The starting design was a 120-residue nanobody (VHH) set against a largely helical surface of a bacterial addiction module antidote protein of the HigA family. All structures and binding changes here came from a computational model, and none was measured.

Target sequence: MRPIAIHPGEILKEEFMVPLSITAYALAKHTGMQQTAIGEIIKGKRGITADTAIRLGLFFDMSAEFWMNVQARYNLDELADAYAKNKKPVVTPYARIAPAAA

Starting nanobody, numbered sequentially rather than by an antibody scheme: QVQLVESGGGLVQAGGSLRLSCAASGSSIKGFTMGWYRQAPGKQREVVATSVSVRITDYADSVKGRFTISRDNDKNTVDLQMNNLKPEDTADYYCRAARVSGGDSIEPYWGQGTQVTVSS

Modelled complex:
Amino acid sequence: MRPIAIHPGEILKEEFMVPLSITAYALAKHTGMQQTAIGEIIKGKRGITADTAIRLGLFFDMSAEFWMNVQARYNLDELADAYAKNKKPVVTPYARIAPAAA
Amino acid sequence: QVQLVESGGGLVQAGGSLRLSCAASGSSIKGFTMGWYRQAPGKQREVVATSVSVRITDYADSVKGRFTISRDNDKNTVDLQMNNLKPEDTADYYCRAARVSGGDSIEPYWGQGTQVTVSS
């Protein structure tokens, strides 16, 4: 069984906003983001940019890297799911490339 | 009202360990972002570790791999395990609980602090 890719918007909603009782309105007010942008993020229609990661990090006293890593994991998991159904890239590891004959 | 009481500070040799504890009363910490902060003499207070939940934590780069924050919602405590301590970790350490109330006001609560001194 392959784990389902979890969008960063789901993490924001289910691990931050719901447990802390923070509305999209309150989050927009305190981060300076538009409420519509937050809505698209939590619905999984919009990813987290570096600007968004910085704003969320400042608001929650966490690193922007936290959010960028969540986004990166989502991107990799989503593509891994696609590769499981389709042709994988063929890449020869550098260490297995034979040196040129002297 | 939330009251926070830190304990576990003291003098320790470089390379040693300390465990700080923050006991909360007056309300459950479950609805709060919890954190440990520190302030060295002549410097601004900085975040050391943050706990949004048991599962969501983050750390300042300077302490990653050495410090561990843990919260226990049942005991209403937040601890900071500090390993491989360095003289640069010398500071007053503060527990903080914060939440957004009414949709737009941040309600921070601070402990009185506990001092950590790391000798070389």

In CDR2, Val52 and Ile56 covered a hydrophobic patch formed by target Phe16, Leu20 and Phe66. Beside them, binder Arg55 made a salt bridge with target Glu15, and binder Asp58 hydrogen-bonded to target Ser63. The target's Asp61 was held by the binder's framework Tyr37, CDR2 Thr50 and CDR3 Arg96. Further along CDR3, Val100, Asp104 and Ile106 reached target Ile22, Lys29 and His30.

The first candidate carried T33V in CDR1 and P108A in CDR3. Per the run, the pair appeared to boost predicted binding. Thr33 had only grazed target Leu20 and Phe60, whereas valine, with a methyl in place of the hydroxyl, settled against Leu20. Binder Asp104 also picked up target Tyr25. Position 108 had no lasting contact either way, so a better hydrophobic match at 33 seemed the likelier cause, though neither change was tested alone. This became the current lead.

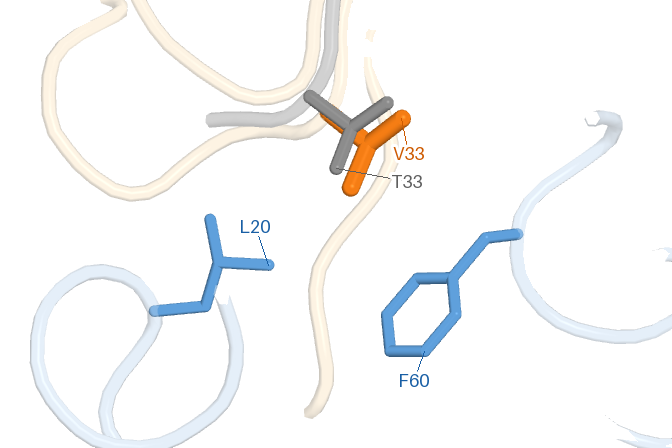
T33V beside target Leu20 and Phe60, with the old side chain gray, the new one orange and target residues blue. These views use one predicted model apiece and draw its polar contacts as dashes; the text goes by what most predictions agree on, which may be fewer bonds.

The next entry was V33F with V100A, and the verdict was an impaired binder, as modelled. Phe33 reached target Leu20, Phe60 and Asp61, while Ala100 kept target Ile22 and added Ser21. However, binder Thr50 lost its hold on target Asp61 and Met62, and binder Val52 came off Leu20. The bulky ring may have made room for itself at the expense of CDR2. The lead was kept.

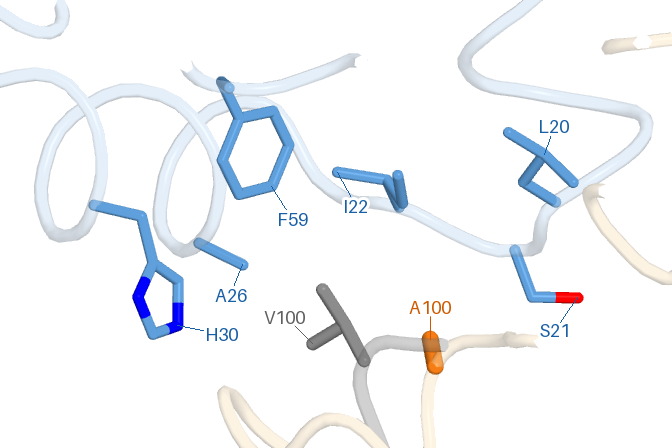
V100A among target residues including Ser21, Ile22 and Phe59.

T50I, R55H and D58S, all in CDR2, were evaluated together. This binder was predicted to bind more weakly than the current lead. It sat in a different pose, with Ile50 against target Glu15 and Phe16 instead of Asp61 and Met62. His55, shorter than arginine and mostly uncharged, did not replace the salt bridge to Glu15, and Ser58 lay against target Phe66 without the hydrogen bonds to Ser63. Losing these polar anchors together probably let the loop shift.

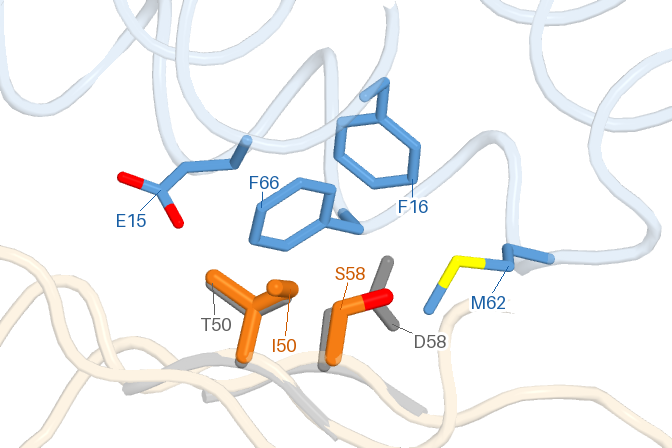
T50I and D58S with target Glu15, Phe16, Met62 and Phe66, the old binder superimposed on the new pose.

One would expect the next variant, G31I with V52K and D58Y, to bind far more weakly than the current lead. No reliable placement emerged, so only the old contacts offered clues. Gly31 had been peripheral, but V52K put a charge where valine had rested on target Phe16 and Leu20, and D58Y put a large ring where aspartate had bonded to target Ser63. Either could have been disruptive.

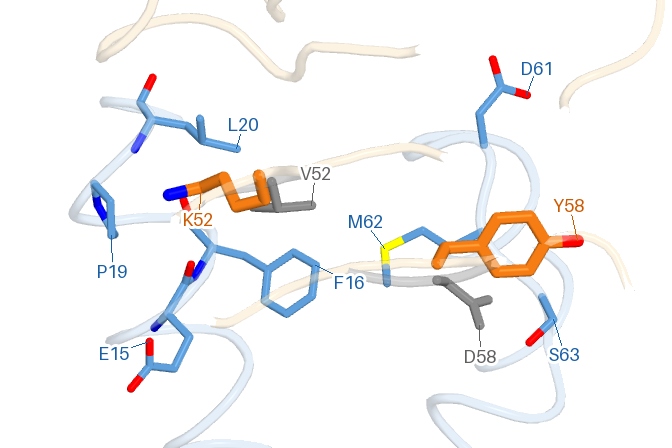
V52K and D58Y overlaid on the earlier pose, near target Phe16, Leu20, Met62 and Ser63.

For variant G31M, R96H and I106S, computed affinity was far lower than the current lead's. Its position on the target was again too uncertain to read. In the lead, Arg96 paired with target Asp61, and Ile106 lay against target His30 and Phe59. Histidine lacks arginine's reach and dependable charge, and serine offers little nonpolar surface, so CDR3 may have lost both grips.

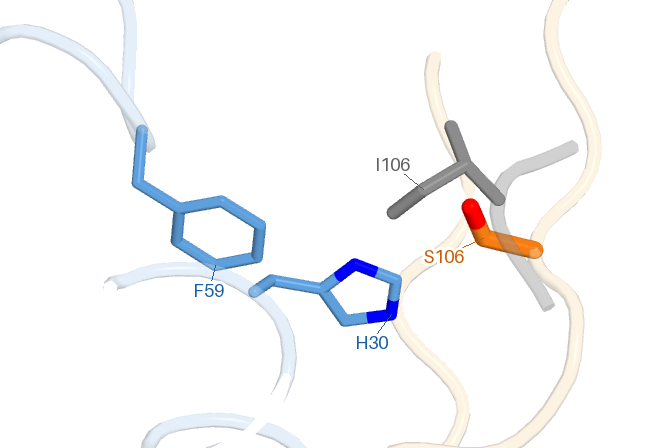
I106S overlaid on the earlier pose, beside target His30 and Phe59.

Per the run, T50V with V52S and V100N appeared to compromise predicted binding severely. The model could not settle on a bound arrangement. Val52 had covered target Phe16 and Leu20, and Val100 target Ile22, so polar replacements plausibly suited those greasy surfaces poorly. T50V also removed the hydroxyl that had bonded to the backbone of target Asp61, but the shares of the loss could not be separated.

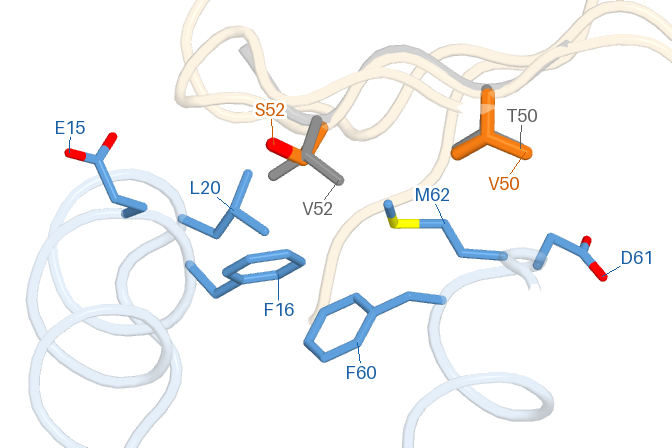
T50V and V52S overlaid on the earlier pose, near target Phe16, Leu20, Asp61 and Met62.

The entry for A98K, a lone change in CDR3, read as an improved binder in the prediction. Alanine had made no lasting contact. The long, positive lysine reached the backbone of target Phe59 with a hydrogen bond and formed a salt bridge with target Asp61, the acid already paired with binder Arg96. The gain most likely came from putting an idle position to work, and Lys98 was carried forward in the new lead.

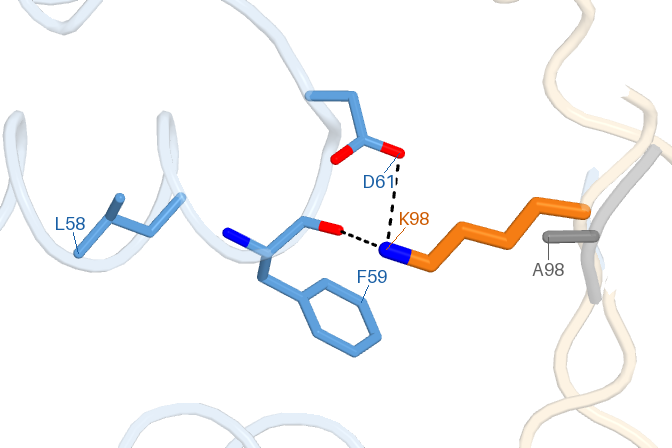
A98K with target Leu58, Phe59 and Asp61.

F32Y in CDR1 and S105G in CDR3 were evaluated next. This binder was predicted to bind about as strongly as the current lead. Either ring at 32 only brushed target Leu20, and position 105 stayed at the fringe of target His30. Adding one hydroxyl and removing another apparently mattered little at the rim, and neither change was kept.

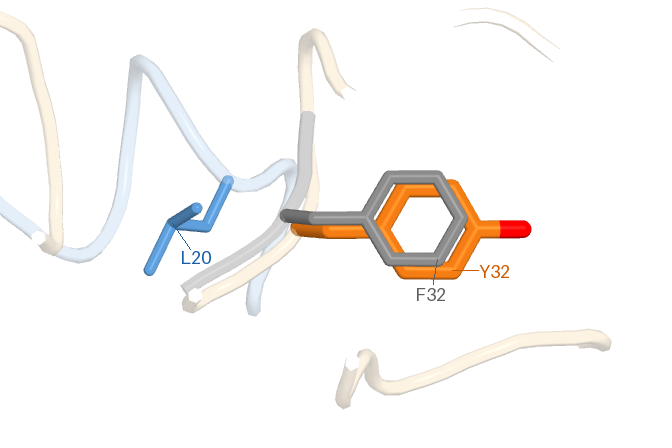
F32Y beside target Leu20.

One would expect F32Y paired with S53T to bind about as tightly as the current lead. Tyr32 again skimmed target Leu20. In CDR2, Ser53 had hardly reached target Glu15, while threonine, with its extra methyl, rested on target Pro19. That added contact brought no clear benefit, and the lead stood.

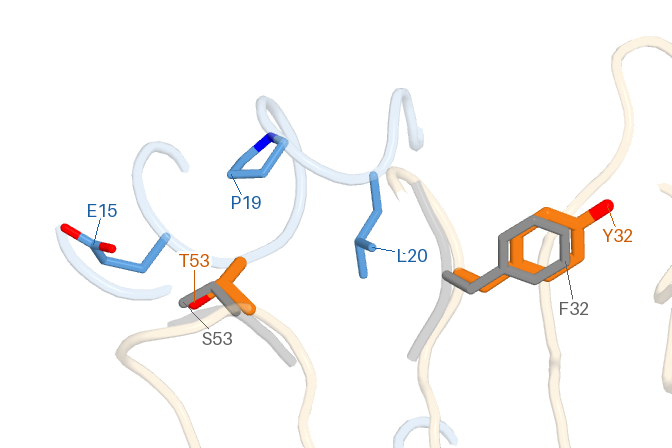
S53T and F32Y with target Glu15, Pro19 and Leu20.

Variant T50D, R55Y and G103W had a much lower predicted affinity than the current lead. With no trustworthy pose, any explanation was inference. Asp50 would bring a negative charge close to target Asp61, Tyr55 could not keep the salt bridge to target Glu15, and Trp103 would add great bulk where a flexible glycine had skirted target Thr23 and Ala26.

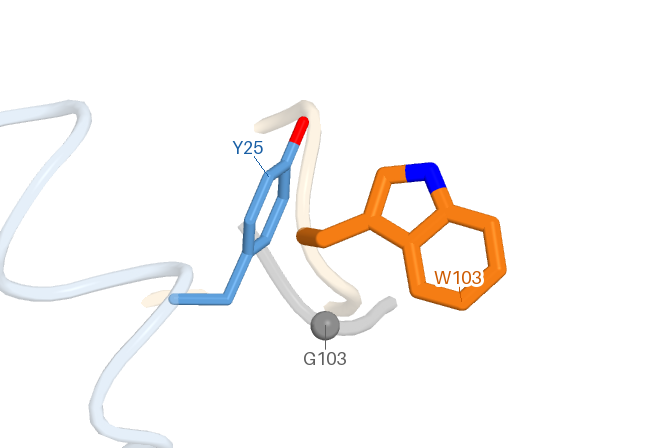
G103W overlaid on the earlier pose, beside target Tyr25.

Per the run, D58M alone appeared to compromise modelled binding heavily. Aspartate had hydrogen-bonded to both the backbone and the side chain of target Ser63. Methionine touched target Met62, Ser63 and Phe66 but made neither bond. Binder Ile56 also lost Phe66, and binder Asp104 lost its salt bridge to target Lys29. Broader nonpolar contact seemed a poor substitute for a short polar group fitted to this target loop.

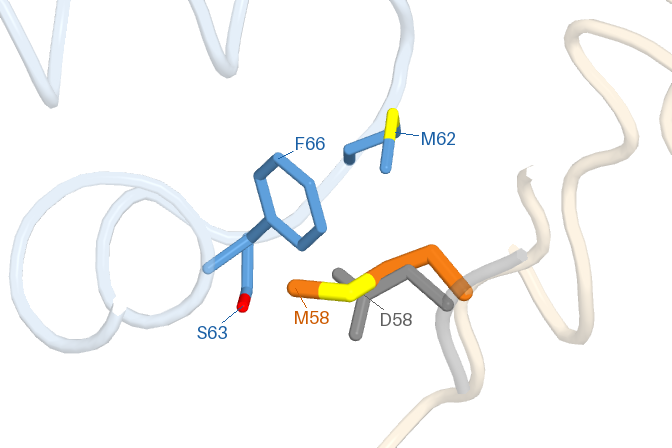
D58M with target Met62, Ser63 and Phe66.

The entry for T50I by itself recorded a roughly equivalent binder, as computed. Isoleucine lay against target Asp61 and Met62, giving up threonine's hydrogen bond to the Asp61 backbone, and binder Lys98 lost its salt bridge to the same residue. Neither bond appeared indispensable, perhaps because packing compensated. This also suggested that T50I alone had not caused the earlier shift in pose. Thr50 stayed in the lead.

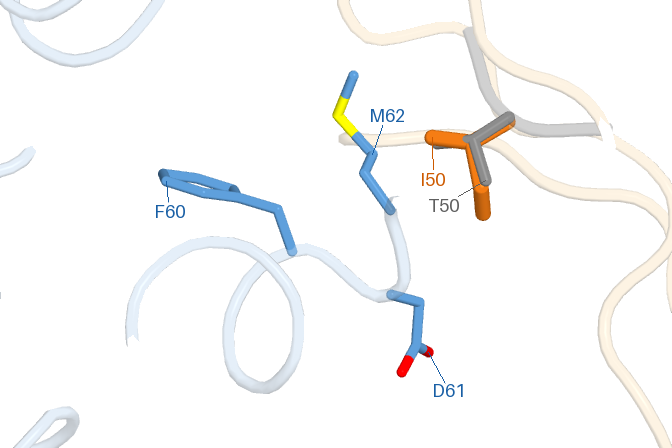
T50I with target Phe60, Asp61 and Met62.

V54E was evaluated in CDR2, and was predicted to bind about as strongly as the current lead. Neither valine nor glutamate engaged the target steadily, which probably explained why a new charge was tolerated in an otherwise busy loop. The change was not adopted.

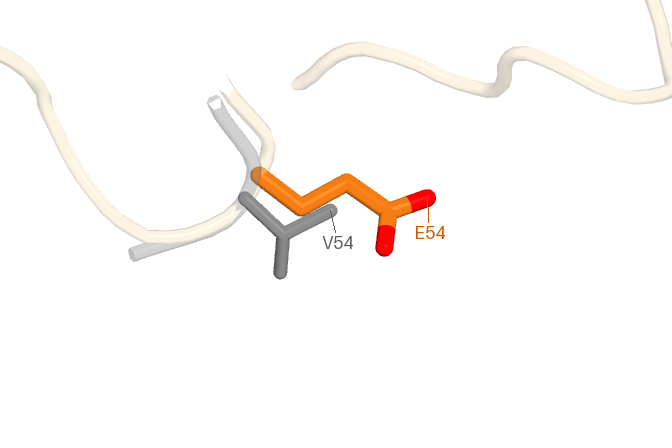
V54E, with no target residue near enough to draw.

One would expect S105G, taken alone, to bind about as tightly as the current lead. Serine and glycine both made only glancing contact with target His30, so the side chain seemed to contribute little. This agreed with its earlier pairing with F32Y, and the lead was unchanged.

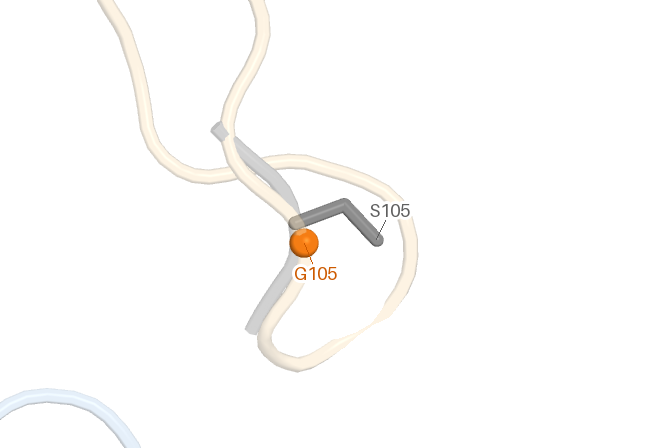
S105G, with no target residue close enough to be shown.

For variant K98N, G103N and D104L, all in CDR3, predicted affinity was lower than the current lead's. The shorter, neutral Asn98 lost lysine's bonds to target Phe59 and Asp61, and Asn103 found no steady partner. Leu104 kept the contacts with target Tyr25, Ala26 and Lys29, along with its backbone hydrogen bond to His30, but could not form the salt bridge to Lys29. Given the A98K result, losing the lysine was a likely contributor.

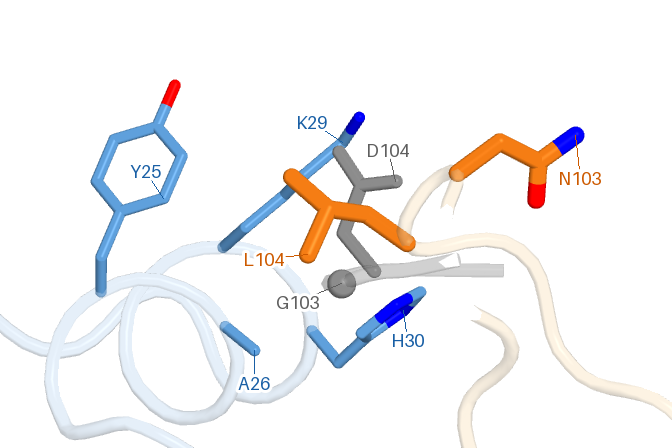
D104L and G103N with target Tyr25, Ala26, Lys29 and His30.

Per the run, I56V with D58N and G103L appeared to weaken predicted binding. The local contacts did not readily explain it. Val56 still met target Glu15, Phe16 and Phe66, Asn58 kept the hydrogen bonds to target Ser63, and Leu103 gained target Tyr25. Binder Lys98 lost its salt bridge, but that had been tolerated with T50I. Less bulk at 56, the missing charge at 58 and a stiffer loop at 103 all remained possible causes.

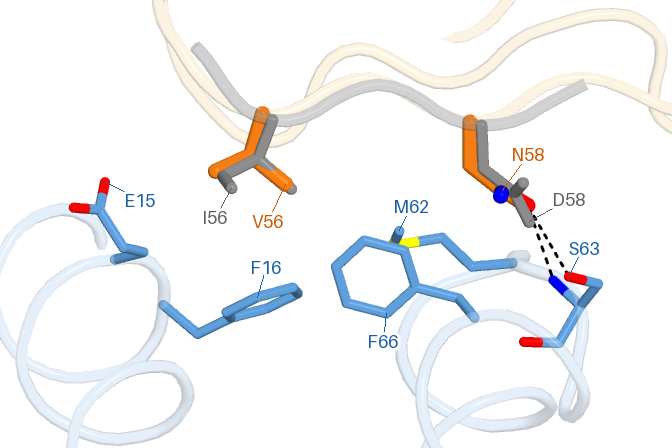
I56V and D58N with target Glu15, Phe16, Met62, Ser63 and Phe66.

The entry for F32I with I56L gave a predicted verdict of impaired binding. Position 32 remained marginal to target Leu20, and Leu56 met the same target residues as isoleucine, namely Glu15, Phe16 and Phe66. The neighboring binder Arg55, however, lost its salt bridge with Glu15. Moving the branch point at 56 may have disturbed that pairing, although removing the ring at 32 could also have mattered.

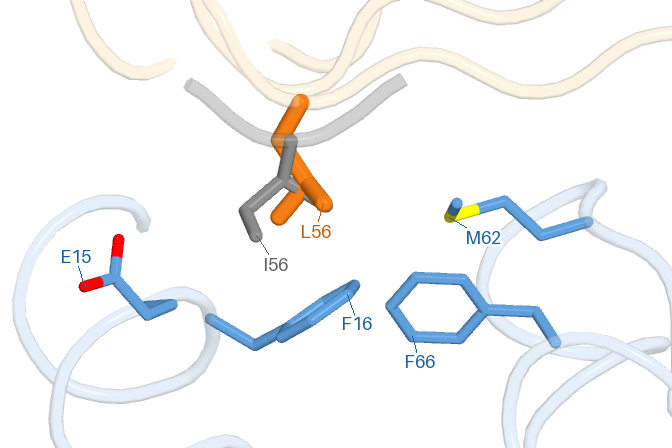
I56L with target Glu15, Phe16, Met62 and Phe66.

G31L, S53T and G102D, one in each CDR, were evaluated together. This binder was predicted to bind more strongly than the current lead. Leu31 lay against target Leu20, which glycine had scarcely reached, Thr53 rested on target Pro19, and position 102 still had no steady contact. Binder Ile56 gained target Met62, while binder Val33 left Leu20 and binder Asp104 lost both its packing and its salt bridge with target Lys29. Since S53T had made little difference alongside F32Y, hydrophobic cover from Leu31 was a plausible contributor, but it was not isolated. All three changes were kept.

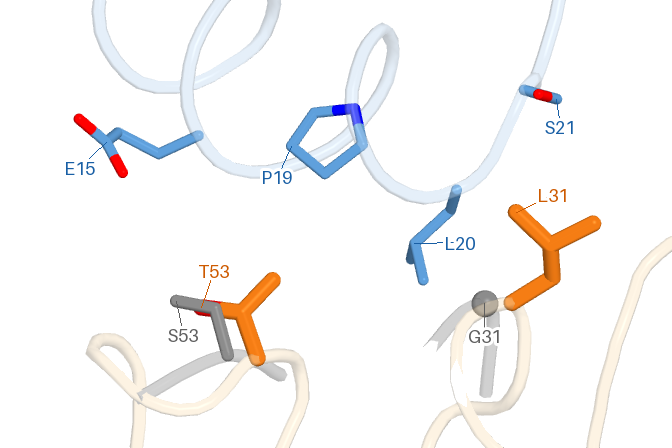
G31L and S53T with target Glu15, Pro19, Leu20 and Ser21.

That candidate was the best overall, and was predicted to bind far better than the starting design. It carried G31L, T33V, S53T, A98K, G102D and P108A.

Final sequence: QVQLVESGGGLVQAGGSLRLSCAASGSSIKLFVMGWYRQAPGKQREVVATSVTVRITDYADSVKGRFTISRDNDKNTVDLQMNNLKPEDTADYYCRAKRVSDGDSIEAYWGQGTQVTVSS

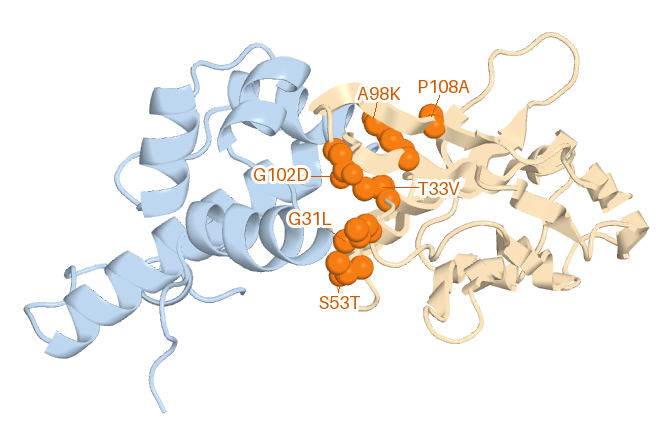
The whole final complex, with the target pale blue, the binder pale orange and side chains that differ from the start as orange spheres.

Taken together, the predictions favored a binder that covered the target's hydrophobic surface with medium-sized aliphatic side chains. Binder Leu31, Val33, Val52 and Ile56 lay over target Phe16, Leu20, Phe60, Met62 and Phe66, while binder Val100 and Ile106 covered target Ile22, His30 and Phe59. Around that core they favored matched polar partners: binder Asp58 for target Ser63, binder Arg55 for target Glu15, and binder Tyr37, Arg96 and Lys98 for target Asp61. Single changes gave the firmest evidence, supporting a short hydrogen-bond acceptor at 58 and a long, positive side chain at 98 that could also reach the backbone of target Phe59.

The predictions left room in the binder for isoleucine at 50, glutamate at 54, glycine at 105 and tyrosine at 32, and did not require the salt bridge to target Lys29. They weighed most clearly against trading the hydrogen bonds of Asp58 for hydrophobic bulk. On the weaker evidence of combined changes, they also favored avoiding a large ring at 33, an acid at 50, polar or charged residues at 52, 100 and 106, a reshaped side chain at 56, and loss of the positive charges at 55, 96 and 98.